# A nanobody against Cryptococcus peptidyl-prolyl isomerase-like 3

The surface this nanobody covers is built from strands, loops and a little helix, and it mixes nonpolar side chains with polar and positively charged ones. It belongs to peptidyl-prolyl cis-trans isomerase-like 3 from Cryptococcus neoformans var. neoformans serotype D. All structures and outcomes here are computed rather than measured.

Target: MSVTLHTNLGDIKIELFCESVPRTAENFLALCASGQYDGTLFHRNIRGFMIQGGDPTGTGKGGQSIWGRPFSDEIRQTLRFNNRGMVAMANAGPDTNKSQFFITYAKQPSLDGKYSIFGKVIDGMETLDSMEKTPVNPKSRPLQEIKLLNVTVHANPIADQAKGGLA

Starting nanobody: QVQLVETGGGLVQPGGSLRLSCTASGFTFSESHMYWVRQAPGKGLEWLSEILAGNGATSYADSVKGRFTISRDNAKNTLYLQMNSLQPDDTAVYFCAKKELTINIDEPDKDYWGQGTQVTVSS

Co-folded model of the target and the binder:
């Protein structure tokens, strides 16, 4: 399962870890499909660290899960912030996942065990490069908006149609 | 536990140079984004320069670009600011700072600062 984020700086394609982190992936996919990420800003950008978005209010304090309440972390020892382009939920402490997410610009071992990793960037690194270069104010907010225009969900029924096919 | 100690300030004539040092402890220095700020008498804080962890990329405020150079020595846990062509307007207390890198939505970013070192450029 993958999605393409269509931004005003280009596209980013993300592979989702639906088997490892099923609730987190379900939340993200449902928010994409329902249009709740459409027109949202990447409101916080820190060069060499990460870019953060997924807040419909644009303030950095908003957002809701698809269920209307926070949900529990899905931390996996096999999923680590060991590369550029790891995608994870932002939170306000343990088990407070809602809608905000971030994409890392570099390896971030200090974040391991603290945030639910649910995907990785598999295409569009040049878009990520353009995002990283975008100047920010002292609060790390982009001086020129970086906007998530809409999301294409790539439904992928590649599971064995006779044995494990999705319906 | 995070400690940042600035040294190298002093009195210098206009056009002169100084090199500030900042010795760091209580955290993994090589993994931290570091920056310099200053505060002139009666004025607010002015951010001067930043150096990233990892690739060591730097950035500068327009007011100091071309005159100041930020650098780091990860083996010595030391941040530097080379200041050239100093003018009276550069008179300030200079602070070394560590960027607090957090994802937590409800916590404000809280950077760690040293006590500062005085730089005085007298004509």
């Amino acid at each position: 399962m993958s999605v393409t984020l269509h931004t005003n700086l280009g596209d980013i394609k993300i592979e989702l870890f639906c088997e490892s982190v099923p609730r987190t992936a379900e939340n993200f996919l449902a928010l994409c499909a329902s249009g709740q990420y459409d027109g949202t800003l990447f409101h916080r950008n820190i060069r060499g660290f990460m870019i953060q978005g997924g807040d419909p209010t644009g303030t950095g304090k908003g957002g809701q899960s698809i269920w209307g309440r926070p949900f529990s972390d899905e931390i996996r020892q096999t999923l680590r912030f060991n590369n550029r382009g790891m995608v994870a939920m932002a939170n306000a402490g343990p088990d407070t996942n809602k809608s905000q997410f971030f994409i890392t610009y570099a390896k971030q071992p200090s974040l391991d065990g603290k945030y639910s990793i649910f995907g990785k960037v598999i295409d569009g690194m040049e878009t990520l490069d353009s995002m990283e270069k975008t100047p920010v104010n002292p609060k790390s907010r982009p001086l020129q908006e970086i906007k998530l225009l809409n999301v294409t969900v790539h439904a992928n029924p590649i599971a064995d149609q006779a044995k494990g096919g999705l319906a | 536990q995070v400690q940042l100690v600035e040294t190298g300030g002093g009195l210098v004539q206009p056009g002169g140079s100084l090199r500030l040092s900042c010795t760091a402890s209580g955290f993994t220095f090589s993994e931290s984004h570091m920056y310099w700020v200053r505060q002139a008498p009666g004025k607010g804080l002015e951010w001067l320069s930043e150096i990233l962890a990892g690739n060591g990329a730097t950035s500068y405020a327009d007011s100091v670009k071309g005159r100041f150079t930020i650098s780091r020595d990860n083996a010595k846990n030391t941040l530097y600011l080379q200041m050239n062509s100093l003018q009276p307007d550069d008179t300030a207390v200079y602070f070394c700072a560590k960027k607090e890198l957090t994802i937590n939505i409800d916590e404000p970013d809280k950077d760690y600062w040293g006590q500062g070192t005085q730089v005085t450029v007298s004509s």

Numbering is sequential along each chain and follows no antibody scheme. The binder's loops CDR1 and CDR2 meet target Arg47, while CDR3 supplies most of the starting interface. Each variant makes swaps in the reference, the best binder so far, and is compared with it.

## Variant 1: H33F, I105E and E107R

Taken together, these swaps appear binding-neutral in the prediction and are not kept. In CDR1, Phe33 trades histidine's hydrogen bond to the target's Arg47 backbone for packing against Gly48 and Phe49. In CDR3, Glu105 forms a salt bridge with target Lys98, but Arg107 brings a like charge near target Arg44. Attraction and repulsion may cancel.

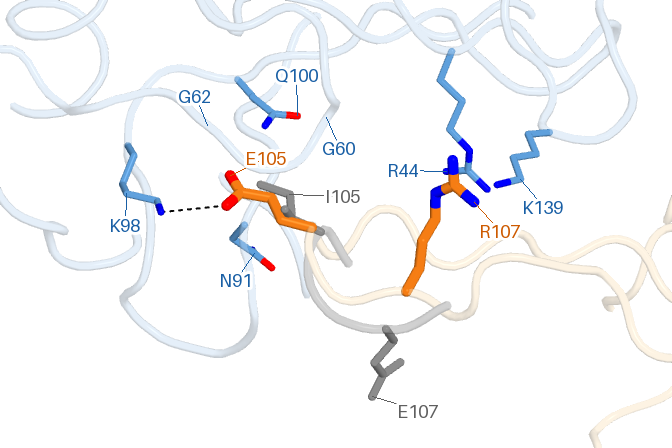
I105E and E107R near target Arg44, Asn91 and Lys98, with old side chains gray, new ones orange and target residues blue. Throughout, dashed lines are the polar contacts of just the one model drawn; a bond that most other predictions lack is treated as absent in the text.

## Variant 2: H33F and L52N

For H33F with L52N, the model expects binding to fall. It cannot place this binder reliably, so the new contacts are unknown. In the reference, Leu52 of CDR2 rests against target Arg47, and polar asparagine may be a poor substitute in that packing.

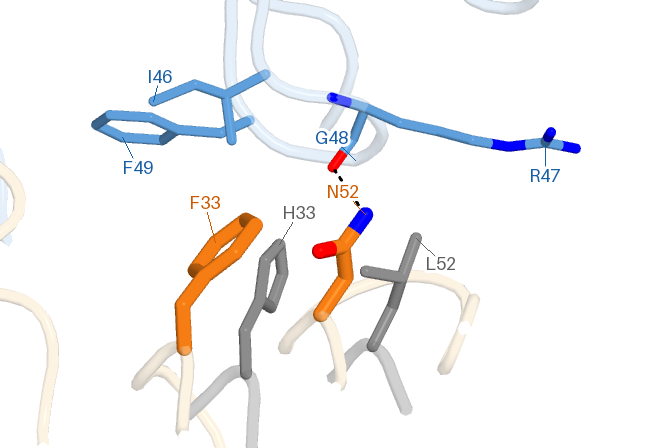
H33F and L52N with target Ile46, Arg47, Gly48 and Phe49.

## Variant 3: H33F

If you make only H33F, predicted binding stays put. The ring again exchanges a hydrogen bond for contact with target Gly48 and Phe49. Target Arg47 loses binder Leu52 but gains a salt bridge to binder Glu50. This even trade points to L52N as the likely liability in variant 2. The starting design remains the reference.

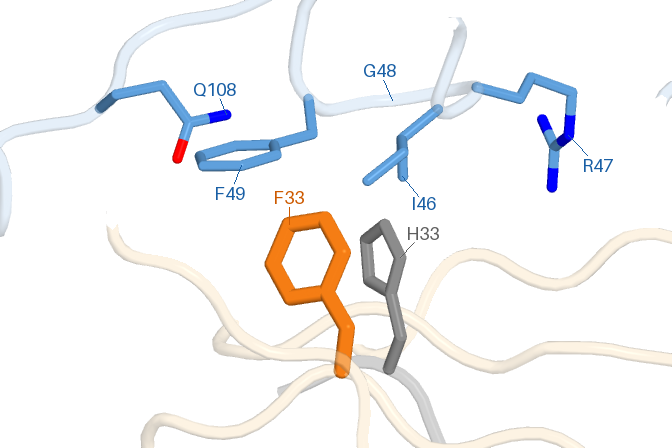
H33F beside target Arg47, Gly48 and Phe49.

## Variant 4: L101V and D109Q

As a pair, these CDR3 swaps appear to disfavor modelled binding, and no dependable structure emerges. Valine has less reach than Leu101, which touches target Ile46 and Phe49. Glutamine lacks the charge that pairs Asp109 with target Arg44. Either loss could be responsible.

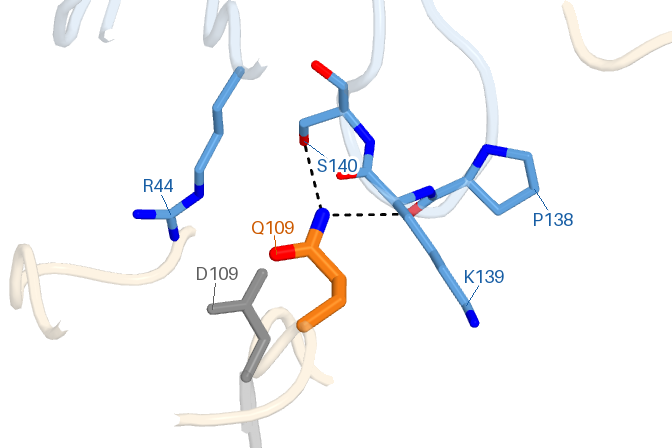
D109Q with target Arg44, Pro138, Lys139 and Ser140.

## Variant 5: I103V and I105N

For I103V with I105N, the model expects binding to hold, and the reference stands. Binder Val103 stays in the nonpolar pocket of target Phe49, Met50, Ala90, Phe102 and Tyr115, adding backbone hydrogen bonds to Asn91 and Tyr115. Binder Asn105 replaces packing with hydrogen bonds to target Gln52, Gln100 and Lys61. Contacts lost by binder His33 and Trp47 may offset these gains.

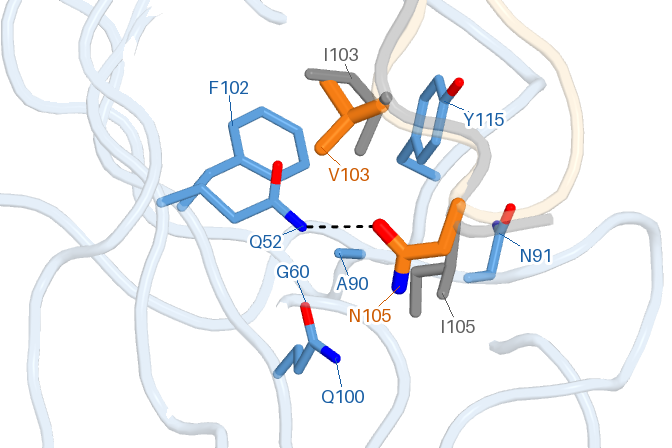
I103V and I105N among target Gln52, Asn91, Gln100 and Tyr115.

## Variant 6: I105E and P108D

If you make I105E and P108D, predicted binding goes up slightly, and this variant becomes the reference. Binder Glu105 gives up contact with target Lys61 and a backbone bond to Asn91, but pairs with Lys98. Binder Asp108, like the proline before it, has no steady partner. The salt bridge is a plausible contributor, though neither swap is tested alone.

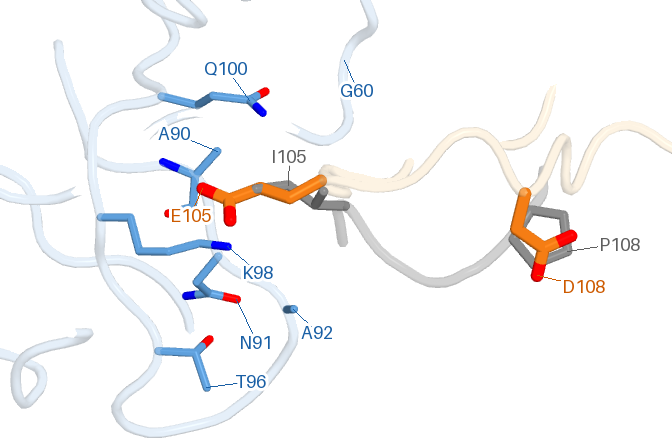
I105E and P108D with target Ala90, Asn91, Lys98 and Gln100.

## Variant 7: E105L and D106Y

Taken together, E105L and D106Y appear neutral for computed binding, and neither is kept. Binder Leu105 loses the bridge to target Lys98 but adds packing against Ala92. Binder Tyr106, like the aspartate, only grazes the surface. New contacts, including a salt bridge from binder Glu107 to target Lys139, may compensate.

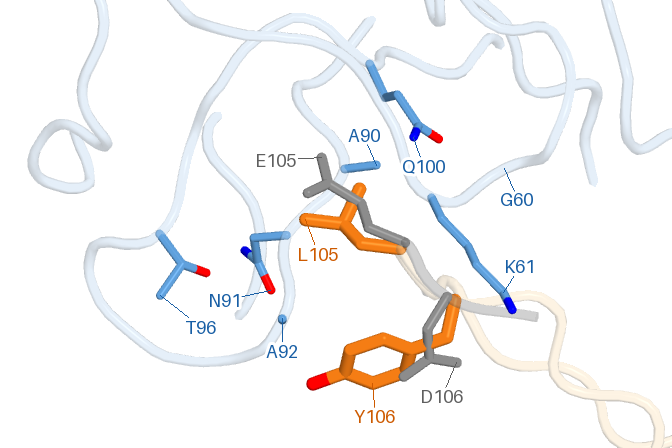
E105L and D106Y near target Gly60, Lys61, Asn91 and Ala92.

## Variant 8: L101W and E105L

For L101W with E105L, the model expects binding to fall. Binder Trp101 reaches target Ile46 as well as Phe49, but the nanobody shifts, and its Lys99 loses target Ile46 and Ser140. The bridge to target Lys98 also disappears. Because variant 7 tolerates Leu105, tryptophan's bulk is the likelier cause.

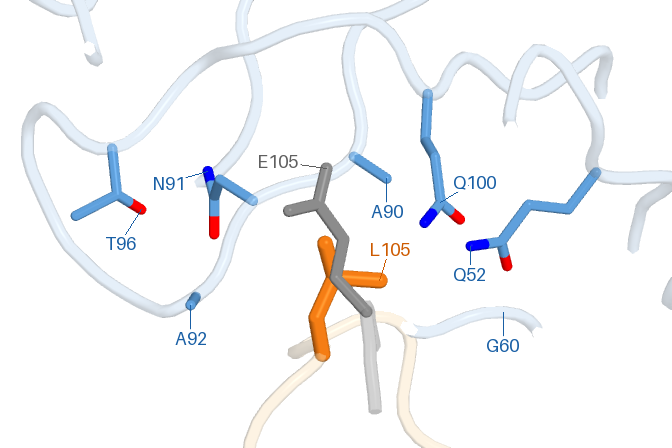
E105L beside target Asn91, Ala92 and Gln100.

## Variant 9: H33F, A57P and E107R

If you make these three swaps, modelled binding stays put, as does the reference. Binder Phe33 again replaces a hydrogen bond with packing, and Pro57 in CDR2 brushes target Arg47. Binder residue 107 leaves target Lys61 to hydrogen-bond with His43, a gain perhaps offset by repulsion from target Arg44.

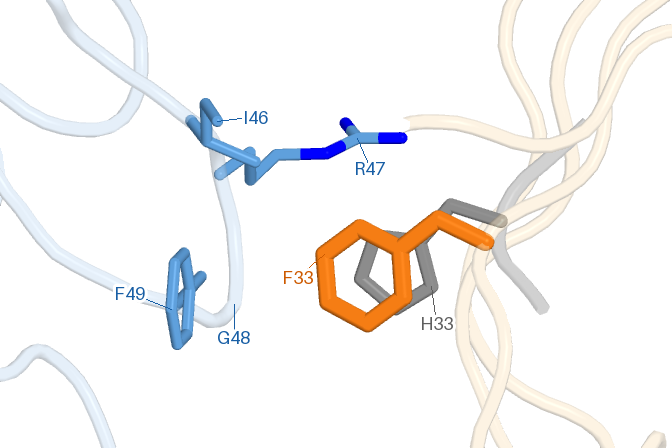
H33F with target Ile46, Arg47, Gly48 and Phe49.

## Variant 10: L52N and I103V

In combination, L52N and I103V appear to disfavor predicted binding, leaving the binder's position uncertain. Val103 is tolerated in variant 5, whereas both variants carrying L52N fare worse. Suspicion therefore falls on removing the leucine that lies against target Arg47.

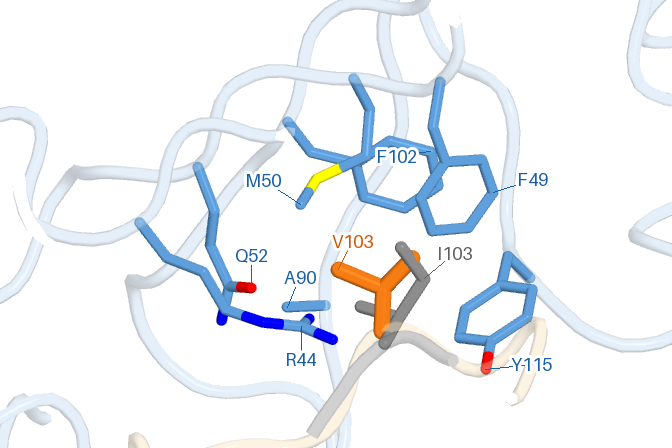
I103V with target Phe49, Met50, Phe102 and Tyr115.

## Variant 11: E50Q and D111R

For E50Q with D111R, the model expects binding to fall sharply and finds no convincing complex. Glu50 in CDR2 and Asp111 in CDR3 only skim target Arg47 and Pro138, respectively, so their contacts do not explain the drop. Both swaps make the binder more positive, which may suit this basic surface poorly.

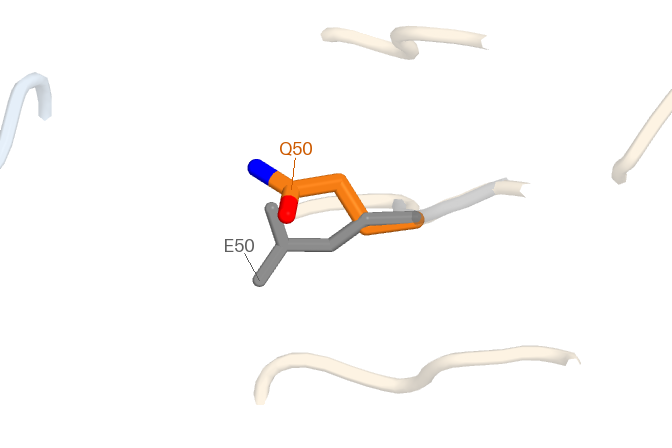
E50Q, with the old binder laid onto the new pose and no target residue near enough to draw.

## Variant 12: I103L, D106K and E107Q

If you make these CDR3 swaps, predicted binding goes down, with no trustworthy geometry to inspect. Leucine branches differently from Ile103 and may fit the pocket less well. The other swaps remove negative charges and add a positive one near target Lys61. Shape and charge cannot be separated here.

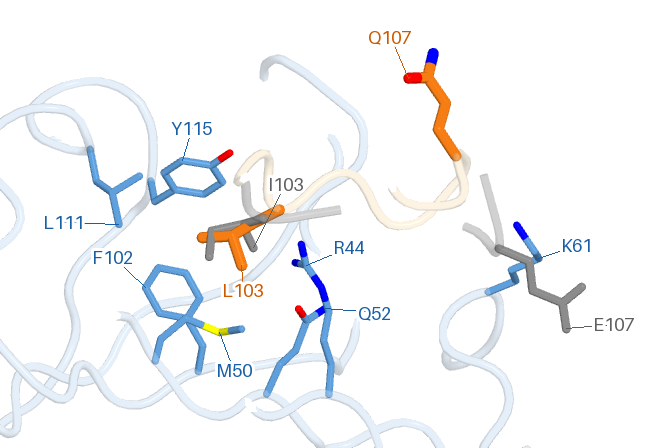
I103L and E107Q with target Met50, Lys61, Phe102 and Tyr115.

## Variant 13: I103N and N104T

Taken together, I103N and N104T appear to disfavor binding in the model, which cannot settle on a placement. Asparagine at binder position 103 would put an amide in a largely nonpolar pocket. Branched threonine might also disturb the backbone through which binder Asn104 bonds to target Gln52.

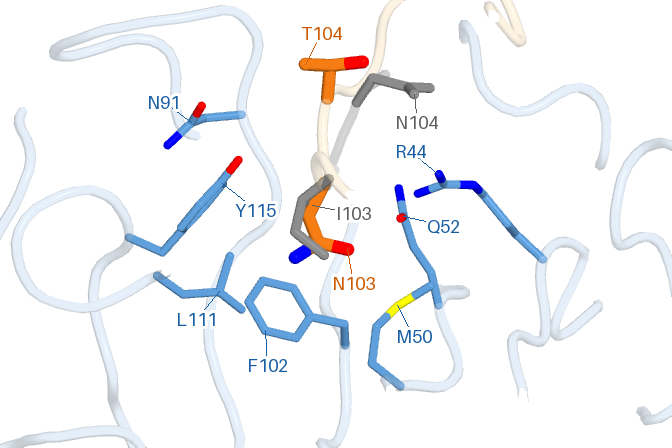
I103N and N104T with target Met50, Gln52, Phe102 and Tyr115.

## Variant 14: L101M

For L101M, the model expects binding to rise, and the swap joins I105E and P108D in the reference. Binder Met101 lies against target Phe49, as leucine does. Elsewhere, binder Ser59 gains a hydrogen bond to target Arg47 and binder Glu105 a backbone bond to target Asn91, while framework Trp47 leaves target Pro138. The flexible, unbranched methionine may let the loops seat better.

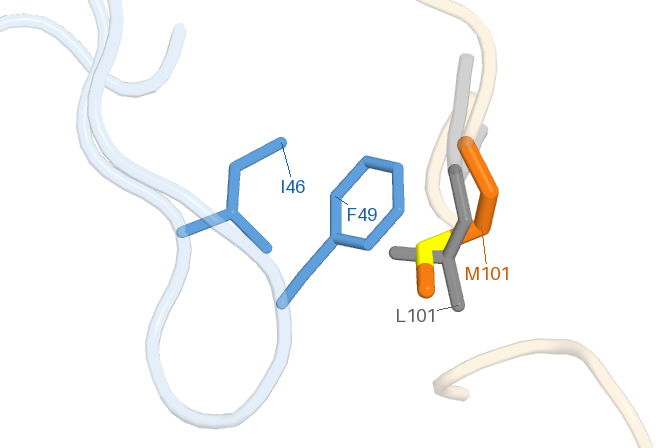
L101M beside target Ile46 and Phe49.

## Variant 15: I103V, D106N and D108P

If you make these three swaps, computed binding stays put, and none is carried forward. Binder Val103 loses target Phe49 but gains a backbone bond to Asn91. Binder Asn106 keeps contact with target Ala92, and the restored Pro108 leans on target Lys61. Neither aspartate seems essential in this setting.

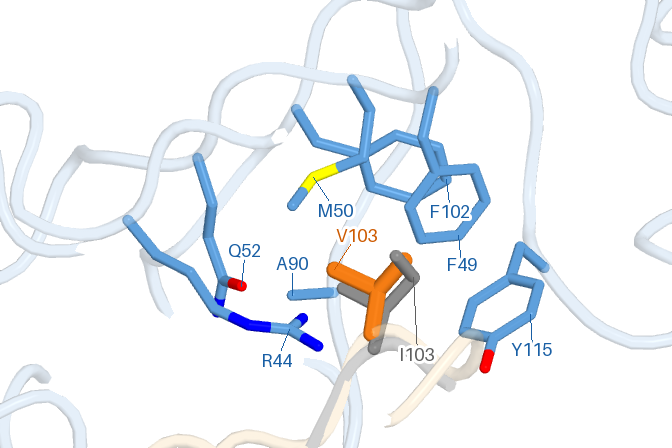
I103V among target Met50, Ala90, Phe102 and Tyr115.

## Variant 16: E31N, I103A and N104Y

As a group, these swaps appear to favor predicted binding, and all enter the reference. Binder Ala103 gives up target Phe49, Met50 and Gln52, keeps Ala90, Phe102 and Tyr115, and gains a backbone bond to Asn91. The backbones of binder Tyr104 and Asp106 now bond to target Gln52 and Gly60, respectively. In CDR1, Asn31 settles against target Ser110, which glutamate hardly reaches. A smaller residue 103 may let the CDR3 backbone approach more closely, although no swap is isolated.

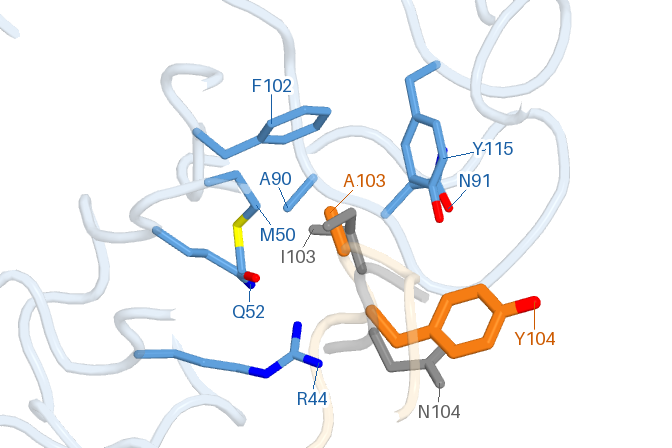
I103A and N104Y with target Gln52, Ala90, Asn91, Phe102 and Tyr115.

## Variant 17: A103V, Y104N and E105L

For these swaps, the model expects binding to fall. Binder Val103 recovers packing with target Phe49, Met50 and Gln52, but Leu105 cannot form the salt bridge to target Lys98. Binder Asp106 also loses its bond to target Gly60, and binder Asp108 switches from target Lys61 to Lys139. A fuller pocket apparently does not make up for the altered polar contacts.

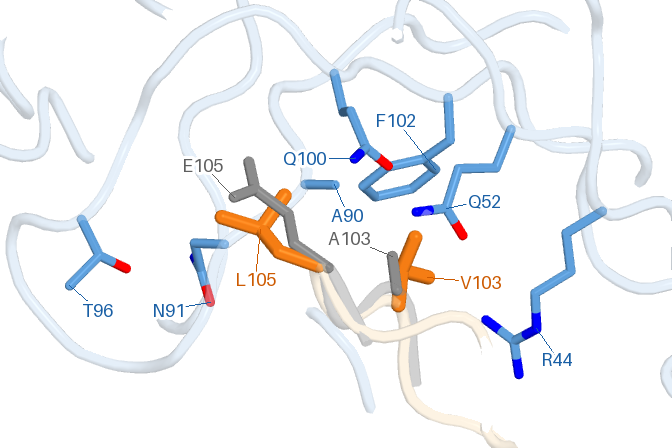
A103V and E105L near target Gln52, Ala90, Asn91 and Gln100.

## Variant 18: N31D and Y104N

If you make N31D and Y104N, predicted binding stays put, so the reference is unchanged. Binder Asp31 still touches target Ser110, while binder residue 104 exchanges its hydrogen bond to target Gln52 for one to Tyr115. The tyrosine thus looks dispensable, which suggests, without proving, that I103A matters most in variant 16.

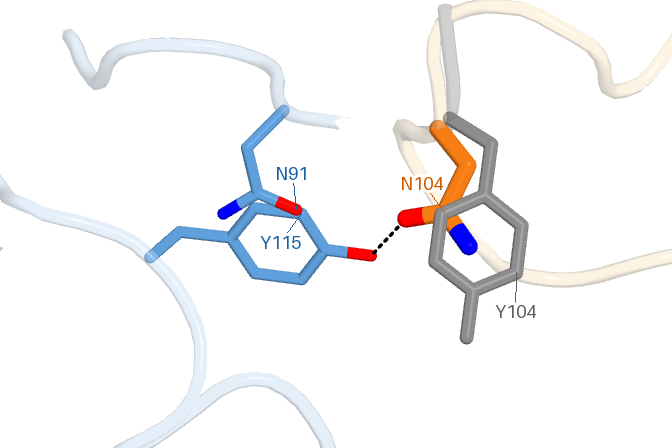
Y104N with target Asn91 and Tyr115.

## Variant 19: H33M, K99F and A103Y

Taken together, these swaps appear to disfavor modelled binding strongly, and no reliable arrangement is found. Tyrosine may be too large for the site that binder Ala103 occupies. The other swaps remove side chains that hydrogen-bond to target Arg47 and Ser140, so the blame may be shared.

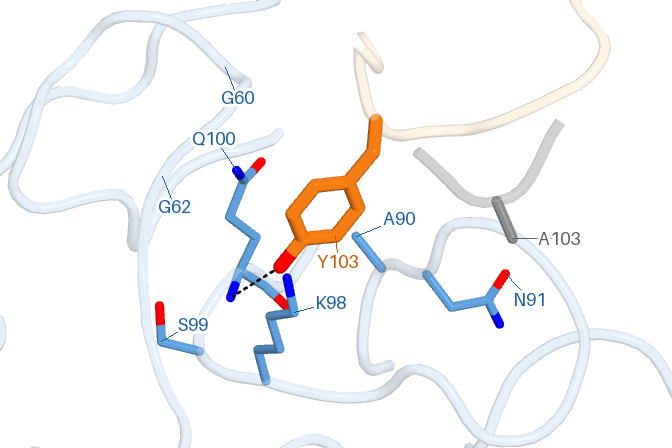
A103Y, with the old binder laid onto the new pose, near target Gly60, Asn91, Lys98 and Gln100.

## The resulting design

Variant 16 is the best overall, carrying E31N, L101M, I103A, N104Y, I105E and P108D. Its predicted binding is far better than that of the starting design, and its interface is modelled with moderate confidence.

Final nanobody: QVQLVETGGGLVQPGGSLRLSCTASGFTFSNSHMYWVRQAPGKGLEWLSEILAGNGATSYADSVKGRFTISRDNAKNTLYLQMNSLQPDDTAVYFCAKKEMTAYEDEDDKDYWGQGTQVTVSS

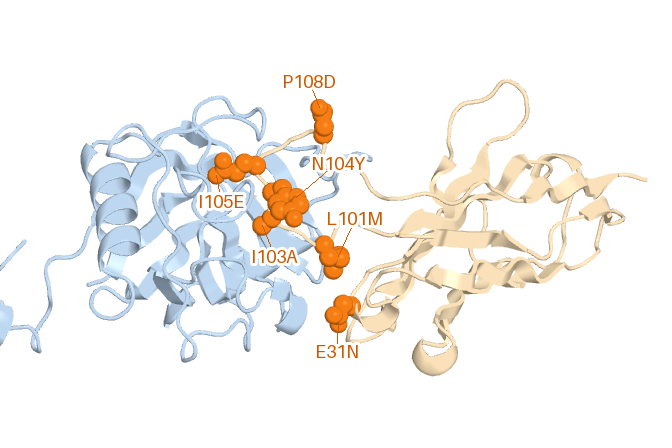
The whole final complex, with the target pale blue, the binder pale orange and side chains that differ from the start as orange spheres.

## What this target wants from a binder

The predictions favor an interface carried by CDR3, whose backbone hydrogen-bonds to target Arg44, Gln52, Gly60, Asn91 and Tyr115. At binder position 101 they favor methionine against target Phe49, the only gain traced to a single swap. Position 103 suits a compact nonpolar side chain: isoleucine and valine can serve, but the best design has alanine. Glutamate at 105 complements target Lys98, although other residues are sometimes tolerated. Outside CDR3, leucine at 52 appears worth keeping beside target Arg47, while position 33 accepts histidine or phenylalanine.

What to avoid is inferred from combined swaps and is less certain. The predictions disfavor binders with valine or tryptophan at 101, with leucine, asparagine or tyrosine at 103, or with asparagine at 52. They also disfavor variants that remove several acidic side chains while adding a basic one, as might be expected on a surface bearing Arg44, Arg47, Lys61 and Lys98.